# Side-chain replacements in a nanobody against a cupin

The target is a cupin from Pseudomonadota: MALDHAQPLDIINVQPLAGKLQDVKTHSLLKTGKLQLMRLVLAADQSVPEHQVPGEITIQCLEGQAVVSTPGLSRTLGAGELMALSGGEPHALKATTAASLLVTILLNP

Starting nanobody, numbered sequentially rather than by an antibody scheme: QLQLVESGGGLVQAGGSMRLSCAASGSHDSFTEGWHRQAPGKQRELVAAIMDDNAYYDDSVKGRFTISRDNTKNTVYLQMNSLKVEDTAVYYCARLVDEGLRFVMYWGQGTQVTVSS

In silico complex, binder last:
Amino acid sequence: MALDHAQPLDIINVQPLAGKLQDVKTHSLLKTGKLQLMRLVLAADQSVPEHQVPGEITIQCLEGQAVVSTPGLSRTLGAGELMALSGGEPHALKATTAASLLVTILLNP
Amino acid sequence: QLQLVESGGGLVQAGGSMRLSCAASGSHDSFTEGWHRQAPGKQRELVAAIMDDNAYYDDSVKGRFTISRDNTKNTVYLQMNSLKVEDTAVYYCARLVDEGLRFVMYWGQGTQVTVSS
Repeated sequence: MALDHAQPLDIINVQPLAGKLQDVKTHSLLKTGKLQLMRLVLAADQSVPEHQVPGEITIQCLEGQAVVSTPGLSRTLGAGELMALSGGEPHALKATTAASLLVTILLNP
Repeated sequence: QLQLVESGGGLVQAGGSMRLSCAASGSHDSFTEGWHRQAPGKQRELVAAIMDDNAYYDDSVKGRFTISRDNTKNTVYLQMNSLKVEDTAVYYCARLVDEGLRFVMYWGQGTQVTVSS
């Protein structure tokens, strides 16, 4: 993207990218002092290795399908489904199909 | 290519303090940075994580350890106070980085912290 993040009060489009999905890379949509929104774009079979984020997060599948794994639990998210994770919860992701997901991150300045 | 170098480890008496540093070579954007530790015979565990100014601490170190970042030096610190023998471990820094088509976790080589009674 050639432009910076959306500003407060801007409308952010989070509809499925569909045929354009392969042309879009992971990017931030909005970042304020307390909140970050990003669209995570994964090709089929692409993974994000196990990691932790300090703040609480939500991971919402916008299109396609992805598995979210935590210690002792794996859950599959399809379009329209969302999972919340506490701060510091270890997690990994694997797209079983090409997917995009909306990730909301609570920042605590 | 990103390289992470830990420093500041060593021997300290229980109740003492120590500061670990993790310097990164090169410029990069990371999503999250953290410190992990591995005691003999145990699995590596998260100690603290930082994203921007938001910090998370494992319950075992809350109130004693502080993670911070100096962006001008591209360095992440772990200030460890009121050290206990059970804090003895090899400490590793880590960063999760988006490299375009993949996400990569980079790890330092580790620095030994030994807390004597």

Nothing here is measured; every structure and outcome is a prediction.

## Step 1: Leu101→Gly

Leu101, in the binder's CDR3, hydrogen-bonds through its backbone to target Gln46. With glycine here, the binder is predicted to rank far above the starting design, and it becomes the baseline.

The same hydrogen bond remains, so the contacts don't explain the gain. Glycine may let the loop adopt a less strained shape.

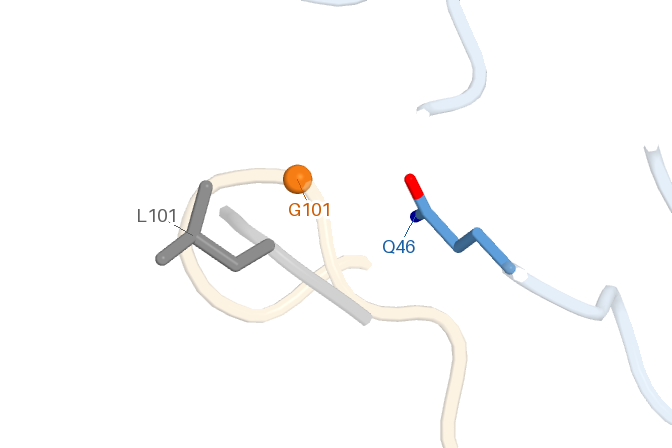
Leu101→Gly beside target Gln46, with the old residue in gray, the new in orange and the target in blue. Only one of the repeated predictions is pictured each time, with dashes for its possible hydrogen bonds; some don't hold up in repeat predictions, and the text doesn't count them.

## Step 2: Asp52→Gln + Val104→Trp

Asp52 in CDR2 forms a salt bridge with target Lys31, while Val104 in CDR3 grazes target Pro49. The predicted result for binding is a loss, so the baseline stays.

Gln52 still hydrogen-bonds to the lysine, Trp104 remains peripheral, and binder Leu96 gains contact with target Val48. Losing the charge pair is a plausible cost, though neither replacement is isolated.

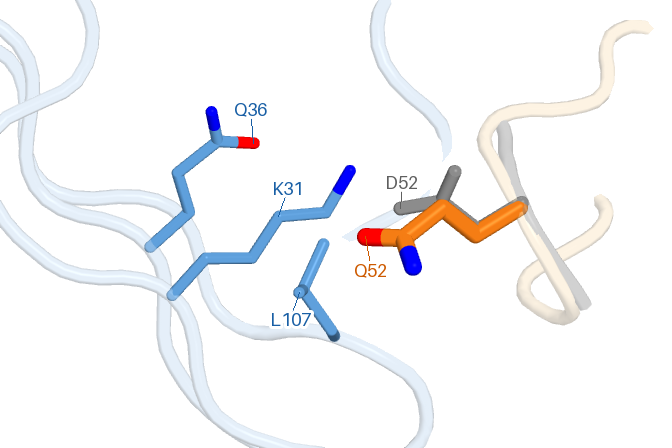
Asp52→Gln with target Lys31, Gln36 and Leu107.

## Step 3: Met51→Thr + Asp52→Asn + Asp98→Lys + Phe103→Tyr

In CDR2, Met51 rests against target Pro54 and Ile105, and Asp52 pairs with target Lys31. In CDR3, Asp98 skims target Thr26, and Phe103 covers target Thr26, Leu40 and Val48. The predicted verdict is a severely impaired binder, which is dropped.

No reliable bound arrangement emerges. Adding polarity at two hydrophobic contacts while removing a salt bridge may be too much at once.

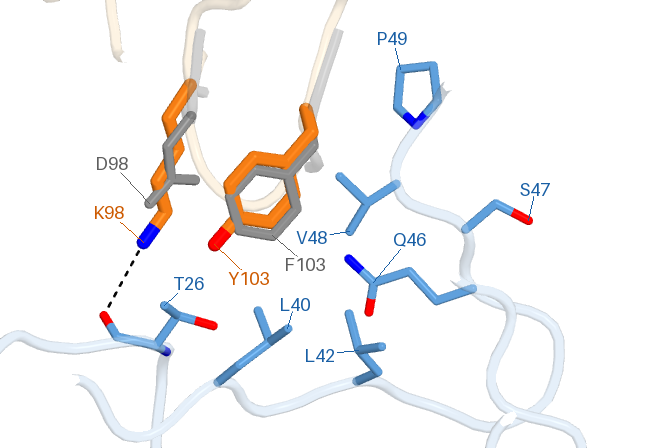
Phe103→Tyr + Asp98→Lys near target Thr26, Leu40 and Val48.

## Step 4: Thr32→Tyr + Tyr56→Phe

Thr32 in CDR1 touches target His51 and hydrogen-bonds to the backbone of target Gln52. Tyr56 in CDR2 lies against target Pro54, Gly87 and Gly88. Predicted binding goes down sharply, and the baseline stands.

The variant cannot be placed with confidence. Tyrosine may be too large for threonine's spot, but the hydroxyl lost at binder position 56 could also matter.

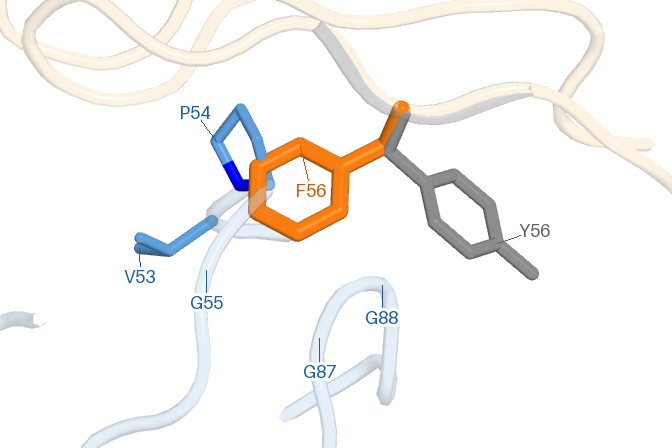
Tyr56→Phe, overlaid on the earlier design's pose, with target Pro54, Gly87 and Gly88.

## Step 5: Ala55→Leu + Tyr56→Phe

Ala55 in CDR2 only brushes target Pro54, which neighbouring binder Tyr56 contacts along with target Gly87 and Gly88. The computed binding outlook is negative, so neither replacement is kept.

Phe56 preserves the ring's contacts, and Leu55 hardly reaches the target. Binder Met51 and Leu96 even gain packing, so the contacts leave this loss unexplained.

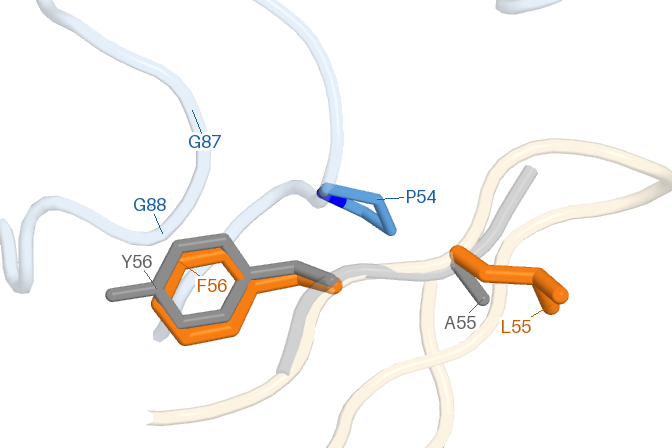
Ala55→Leu + Tyr56→Phe with target Pro54, Gly87 and Gly88.

## Step 6: Met51→Tyr + Asn54→Val

Binder Met51 sits on target Pro54 and Ile105. Asn54, also in CDR2, contacts target Leu107 and Asn108, hydrogen-bonding to the latter's backbone. This pair is predicted to improve binding and joins the baseline.

Tyr51 keeps methionine's contacts, reaches target Leu107 and hydrogen-bonds to target Gln36. Val54 meets target Pro54, Leu107 and Pro109, while binder Phe31 gains target His51, Val53 and Ile105. Together, the replacements seem to cover this largely hydrophobic patch more fully.

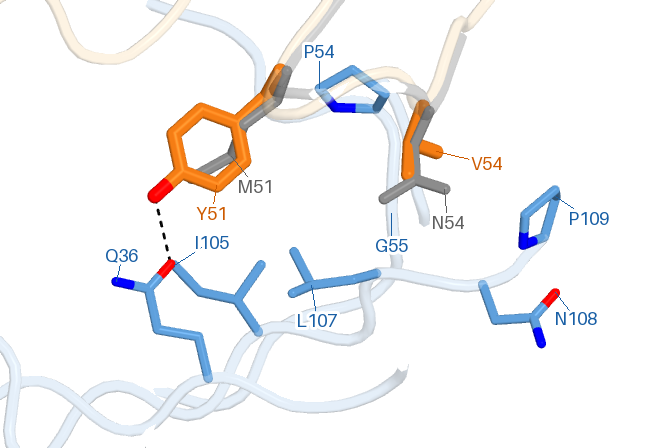
Met51→Tyr + Asn54→Val with target Gln36, Pro54, Ile105, Leu107 and Pro109.

## Step 7: Phe31→Arg + Gly100→Arg + Gly101→Asn + Phe103→Leu

Phe31 in CDR1 contacts target Met38, His51, Val53 and Ile105. In CDR3, Gly100 grazes target Lys25, Gly101 hydrogen-bonds to target Gln46, and Phe103 covers target Thr26, Leu40, Leu42 and Val48. The variant is expected to rank far below the baseline and is discarded.

There is no trustworthy pose to inspect. Removing two aromatic rings from hydrophobic surfaces is a reasonable suspect, as is losing the flexibility of Gly101.

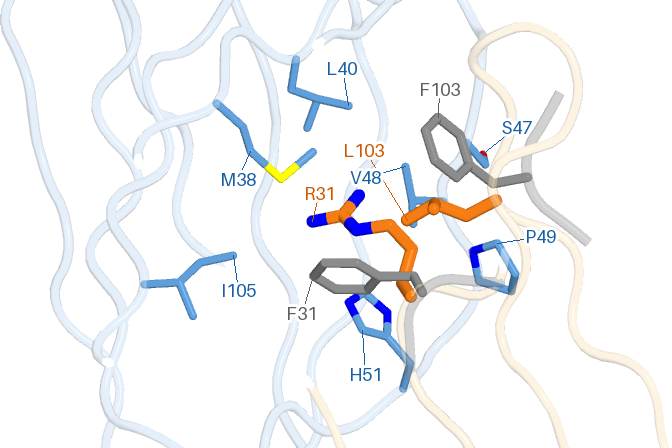
Phe31→Arg + Phe103→Leu, overlaid on the earlier design's pose, with target Met38, Leu40, Val48 and Ile105.

## Step 8: Thr32→Pro + Tyr51→Met + Val54→Asn + Met105→Tyr

This reverses the step 6 replacements around target Pro54 and Leu107. It also alters binder Thr32, bonded to the target's Gln52 backbone, and CDR3's Met105, which lies on target Pro49 and His51. For binding, the computed result is a large loss, and the baseline holds.

The model finds no convincing placement. Beyond giving up the earlier gain, the variant may suffer because proline cannot supply threonine's hydrogen bond.

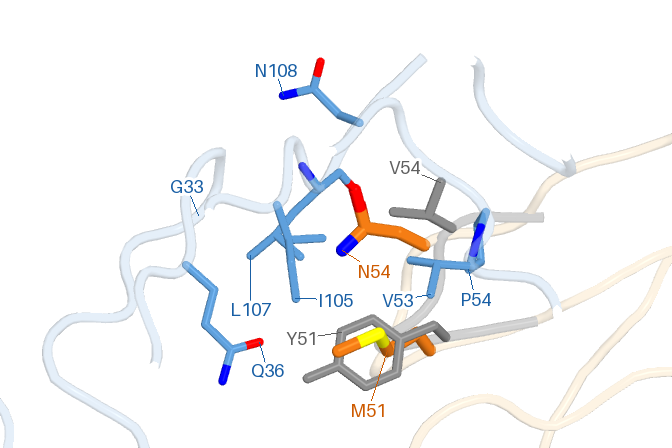
Tyr51→Met + Val54→Asn with target Gln36, Pro54, Ile105 and Leu107.

## Step 9: Gly100→Arg

Binder Gly100 makes only glancing contact with target Lys25. The predicted verdict is a roughly equivalent binder, so glycine stays.

Arg100 engages the lysine just as little. Its long side chain can presumably stay in solvent, keeping the positive charges apart.

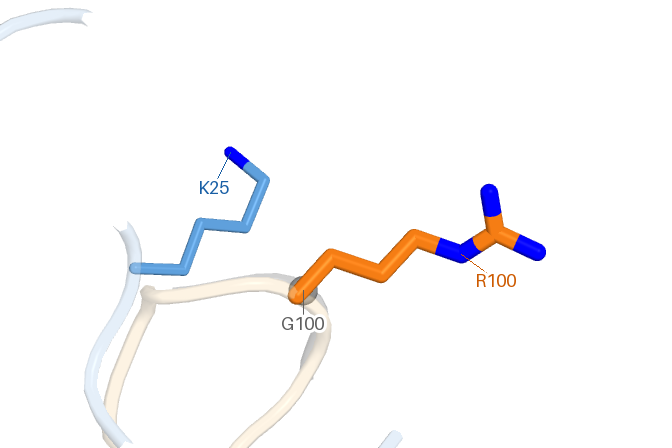
Gly100→Arg beside target Lys25.

## Step 10: Ala55→Tyr

Binder Ala55 sits at the fringe of target Pro54. With tyrosine, modelled binding goes down, and alanine is retained.

The ring gains no real contact, while binder Phe31 loses target His51 and Val53. Bulk here may disturb the fit without adding anything, which would also agree with the leucine in step 5.

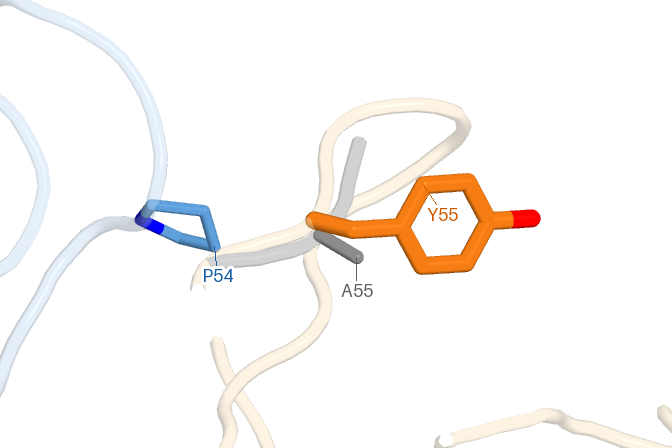
Ala55→Tyr beside target Pro54.

## Step 11: Asp53→Gly + Asp98→Leu + Gly100→Asp + Met105→Leu

Asp53 in CDR2 has no lasting target contact. Binder Asp98 and Gly100 skim target Thr26 and Lys25 respectively, and binder Met105 lies on target Pro49 and His51. The predicted binding outlook is positive, and all four enter the baseline.

Leu98 now nestles against target Thr26, Asp100 forms a salt bridge with target Lys25, and Leu105 keeps target Pro49. Gly53 stays out of contact. The new charge pair and packing may outweigh what is lost, including binder Gly101's hydrogen bond and part of Phe31's packing, but no single replacement can take the credit.

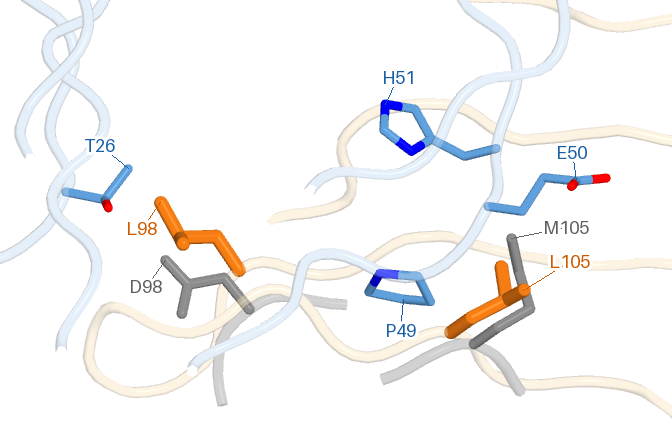
Asp98→Leu + Met105→Leu with target Thr26, Pro49 and His51.

## Step 12: Tyr51→Asp

Binder Tyr51 hydrogen-bonds to target Gln36 and covers target Pro54, Ile105 and Leu107. Aspartate is expected to impair binding severely and is not kept.

Of those partners, only Pro54 remains, and a new hydrogen bond from binder His36 to target Gln52 evidently fails to compensate. A short, charged side chain seems poorly suited to a greasy surface that methionine and tyrosine can both span.

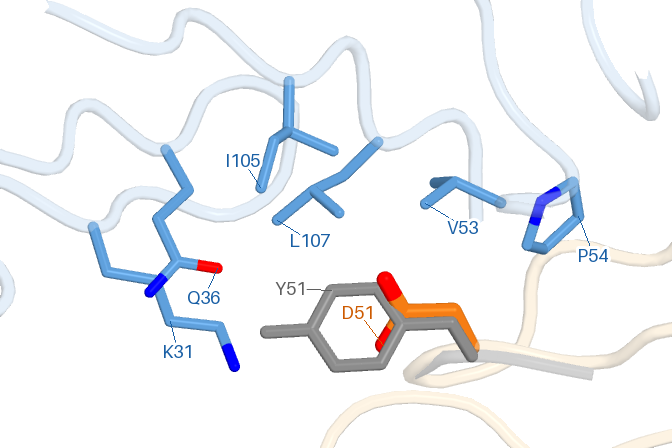
Tyr51→Asp with target Gln36, Pro54, Ile105 and Leu107.

## Step 13: Asp52→Gln + Val54→Tyr

Binder Asp52 pairs with target Lys31, and binder Val54 now touches target Pro54, Leu107 and Asn108. With both replaced, the binder is predicted to rank below the baseline, which stays.

Tyr54 adds target Pro109 and a hydrogen bond to the target's Asn108 backbone, while Gln52 trades the salt bridge for a hydrogen bond. As in step 2, the lost charge is a suspect without being isolated.

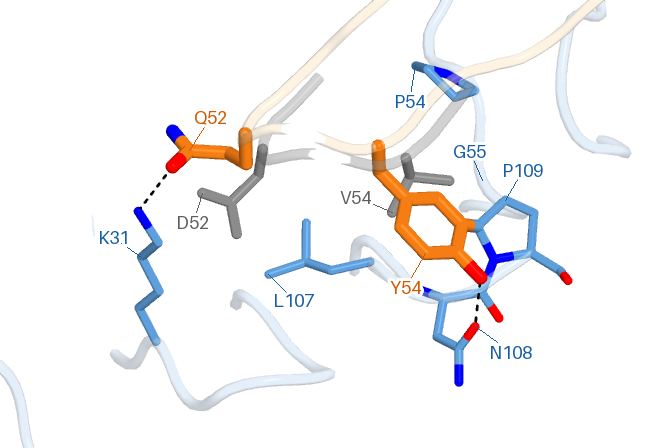
Asp52→Gln + Val54→Tyr with target Lys31, Leu107, Asn108 and Pro109.

## Step 14: Thr32→Arg + Tyr51→Glu + Ala55→Val + Arg102→Leu

Binder Thr32 holds the target's Gln52 backbone, Tyr51 covers the patch around target Ile105, and Ala55 brushes target Pro54. Arg102 in CDR3 leans on target Gln46. The predicted result is a large loss of binding, so nothing carries forward.

No dependable pose results. Glu51 plausibly repeats the charge problem of step 12, though the other replacements may contribute.

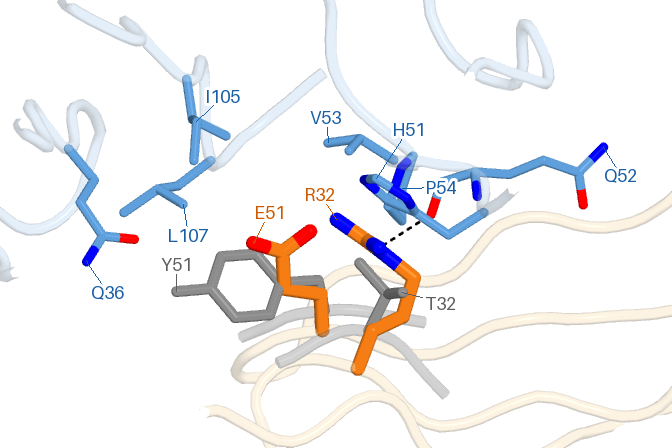
Thr32→Arg + Tyr51→Glu with target Gln36, Gln52, Pro54 and Ile105.

## Step 15: Phe31→Arg + Thr32→Pro

Binder Phe31 rests on target Met38 and Ile105, while Thr32 touches target Val53 and bonds to the target's Gln52 backbone. The computed verdict is a greatly impaired binder, and the baseline is unchanged.

Arg31 finds no steady partner, and Pro32 only grazes target Gln52 and Val53. CDR1 appears to lose its hydrophobic and polar anchors together.

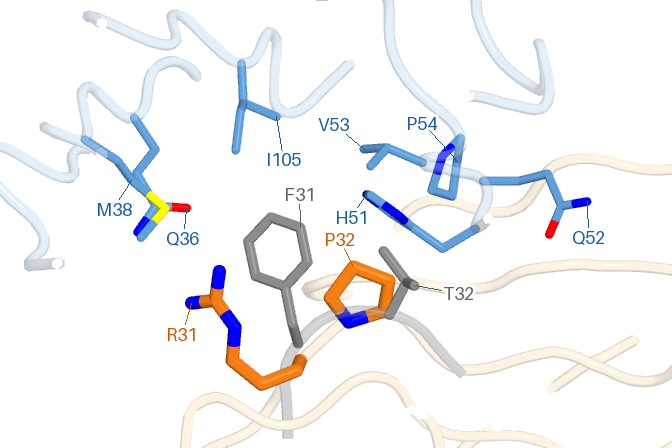
Phe31→Arg + Thr32→Pro with target Met38, Gln52, Val53 and Ile105.

## Step 16: Val54→Ser + Arg102→Glu

Binder Val54 contacts target Pro54, Leu107 and Asn108, and binder Arg102 rests on target Gln46. Predicted binding stays about where it is, and the baseline is kept.

Ser54 keeps target Pro54 and hydrogen-bonds to the target's Asn108 backbone, perhaps offsetting the lost packing. Glu102 scarcely reaches target Gln46, suggesting that this contact is dispensable.

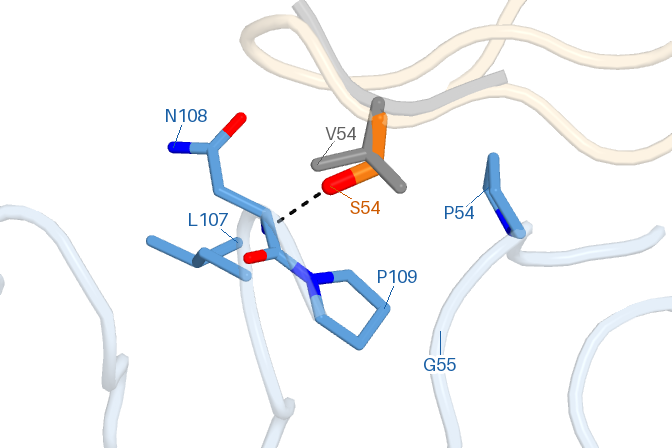
Val54→Ser with target Pro54, Leu107 and Asn108.

## Step 17: Thr32→Leu

Binder Thr32 hydrogen-bonds to the target's Gln52 backbone and sits against target Val53. Leucine is predicted to impair binding, so threonine stays.

Leu32 contacts target His51 and Pro54 but has no hydroxyl. Because this replacement comes alone, it suggests that the hydrogen bond is worth more here than extra nonpolar bulk.

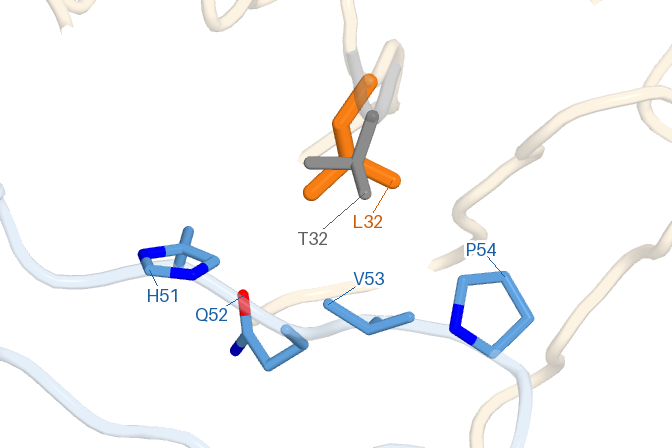
Thr32→Leu with target His51, Gln52, Val53 and Pro54.

## What this target wants from a binder

The best design is the step 11 baseline, predicted to bind far better than the start. It carries Met51→Tyr + Asp53→Gly + Asn54→Val + Asp98→Leu + Gly100→Asp + Leu101→Gly + Met105→Leu, and its interface is modelled with confidence.

Final sequence: QLQLVESGGGLVQAGGSMRLSCAASGSHDSFTEGWHRQAPGKQRELVAAIYDGVAYYDDSVKGRFTISRDNTKNTVYLQMNSLKVEDTAVYYCARLVLEDGRFVLYWGQGTQVTVSS

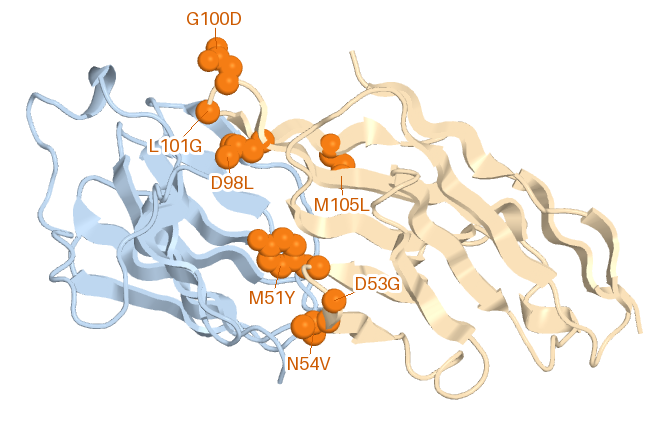
The whole final complex, with the target pale blue, the binder pale orange and side chains that differ from the start as orange spheres.

The predictions favor aromatic rings on the target's hydrophobic surfaces: binder Phe31 on target Met38 and Ile105, Tyr51 on target Pro54, Ile105 and Leu107, Tyr56 by target Gly87 and Gly88, and Phe103 on target Leu40 and Val48. The favored polar contacts run from binder Thr32 to the target's Gln52 backbone, from Tyr51 to target Gln36, and from Asp52 and Asp100 to target Lys31 and Lys25. CDR3 does best with Gly101, alongside Leu98 and Leu105.

Single replacements support binder Thr32, Tyr51 and Gly101; the others rest on combined changes. Binder positions 54, 100 and 102 appear to tolerate some variety. The predictions argue against negative charge at binder position 51, bulk at 55, bulky residues or proline at 32 and, less certainly, neutralizing Asp52 or removing the rings at 31 and 103.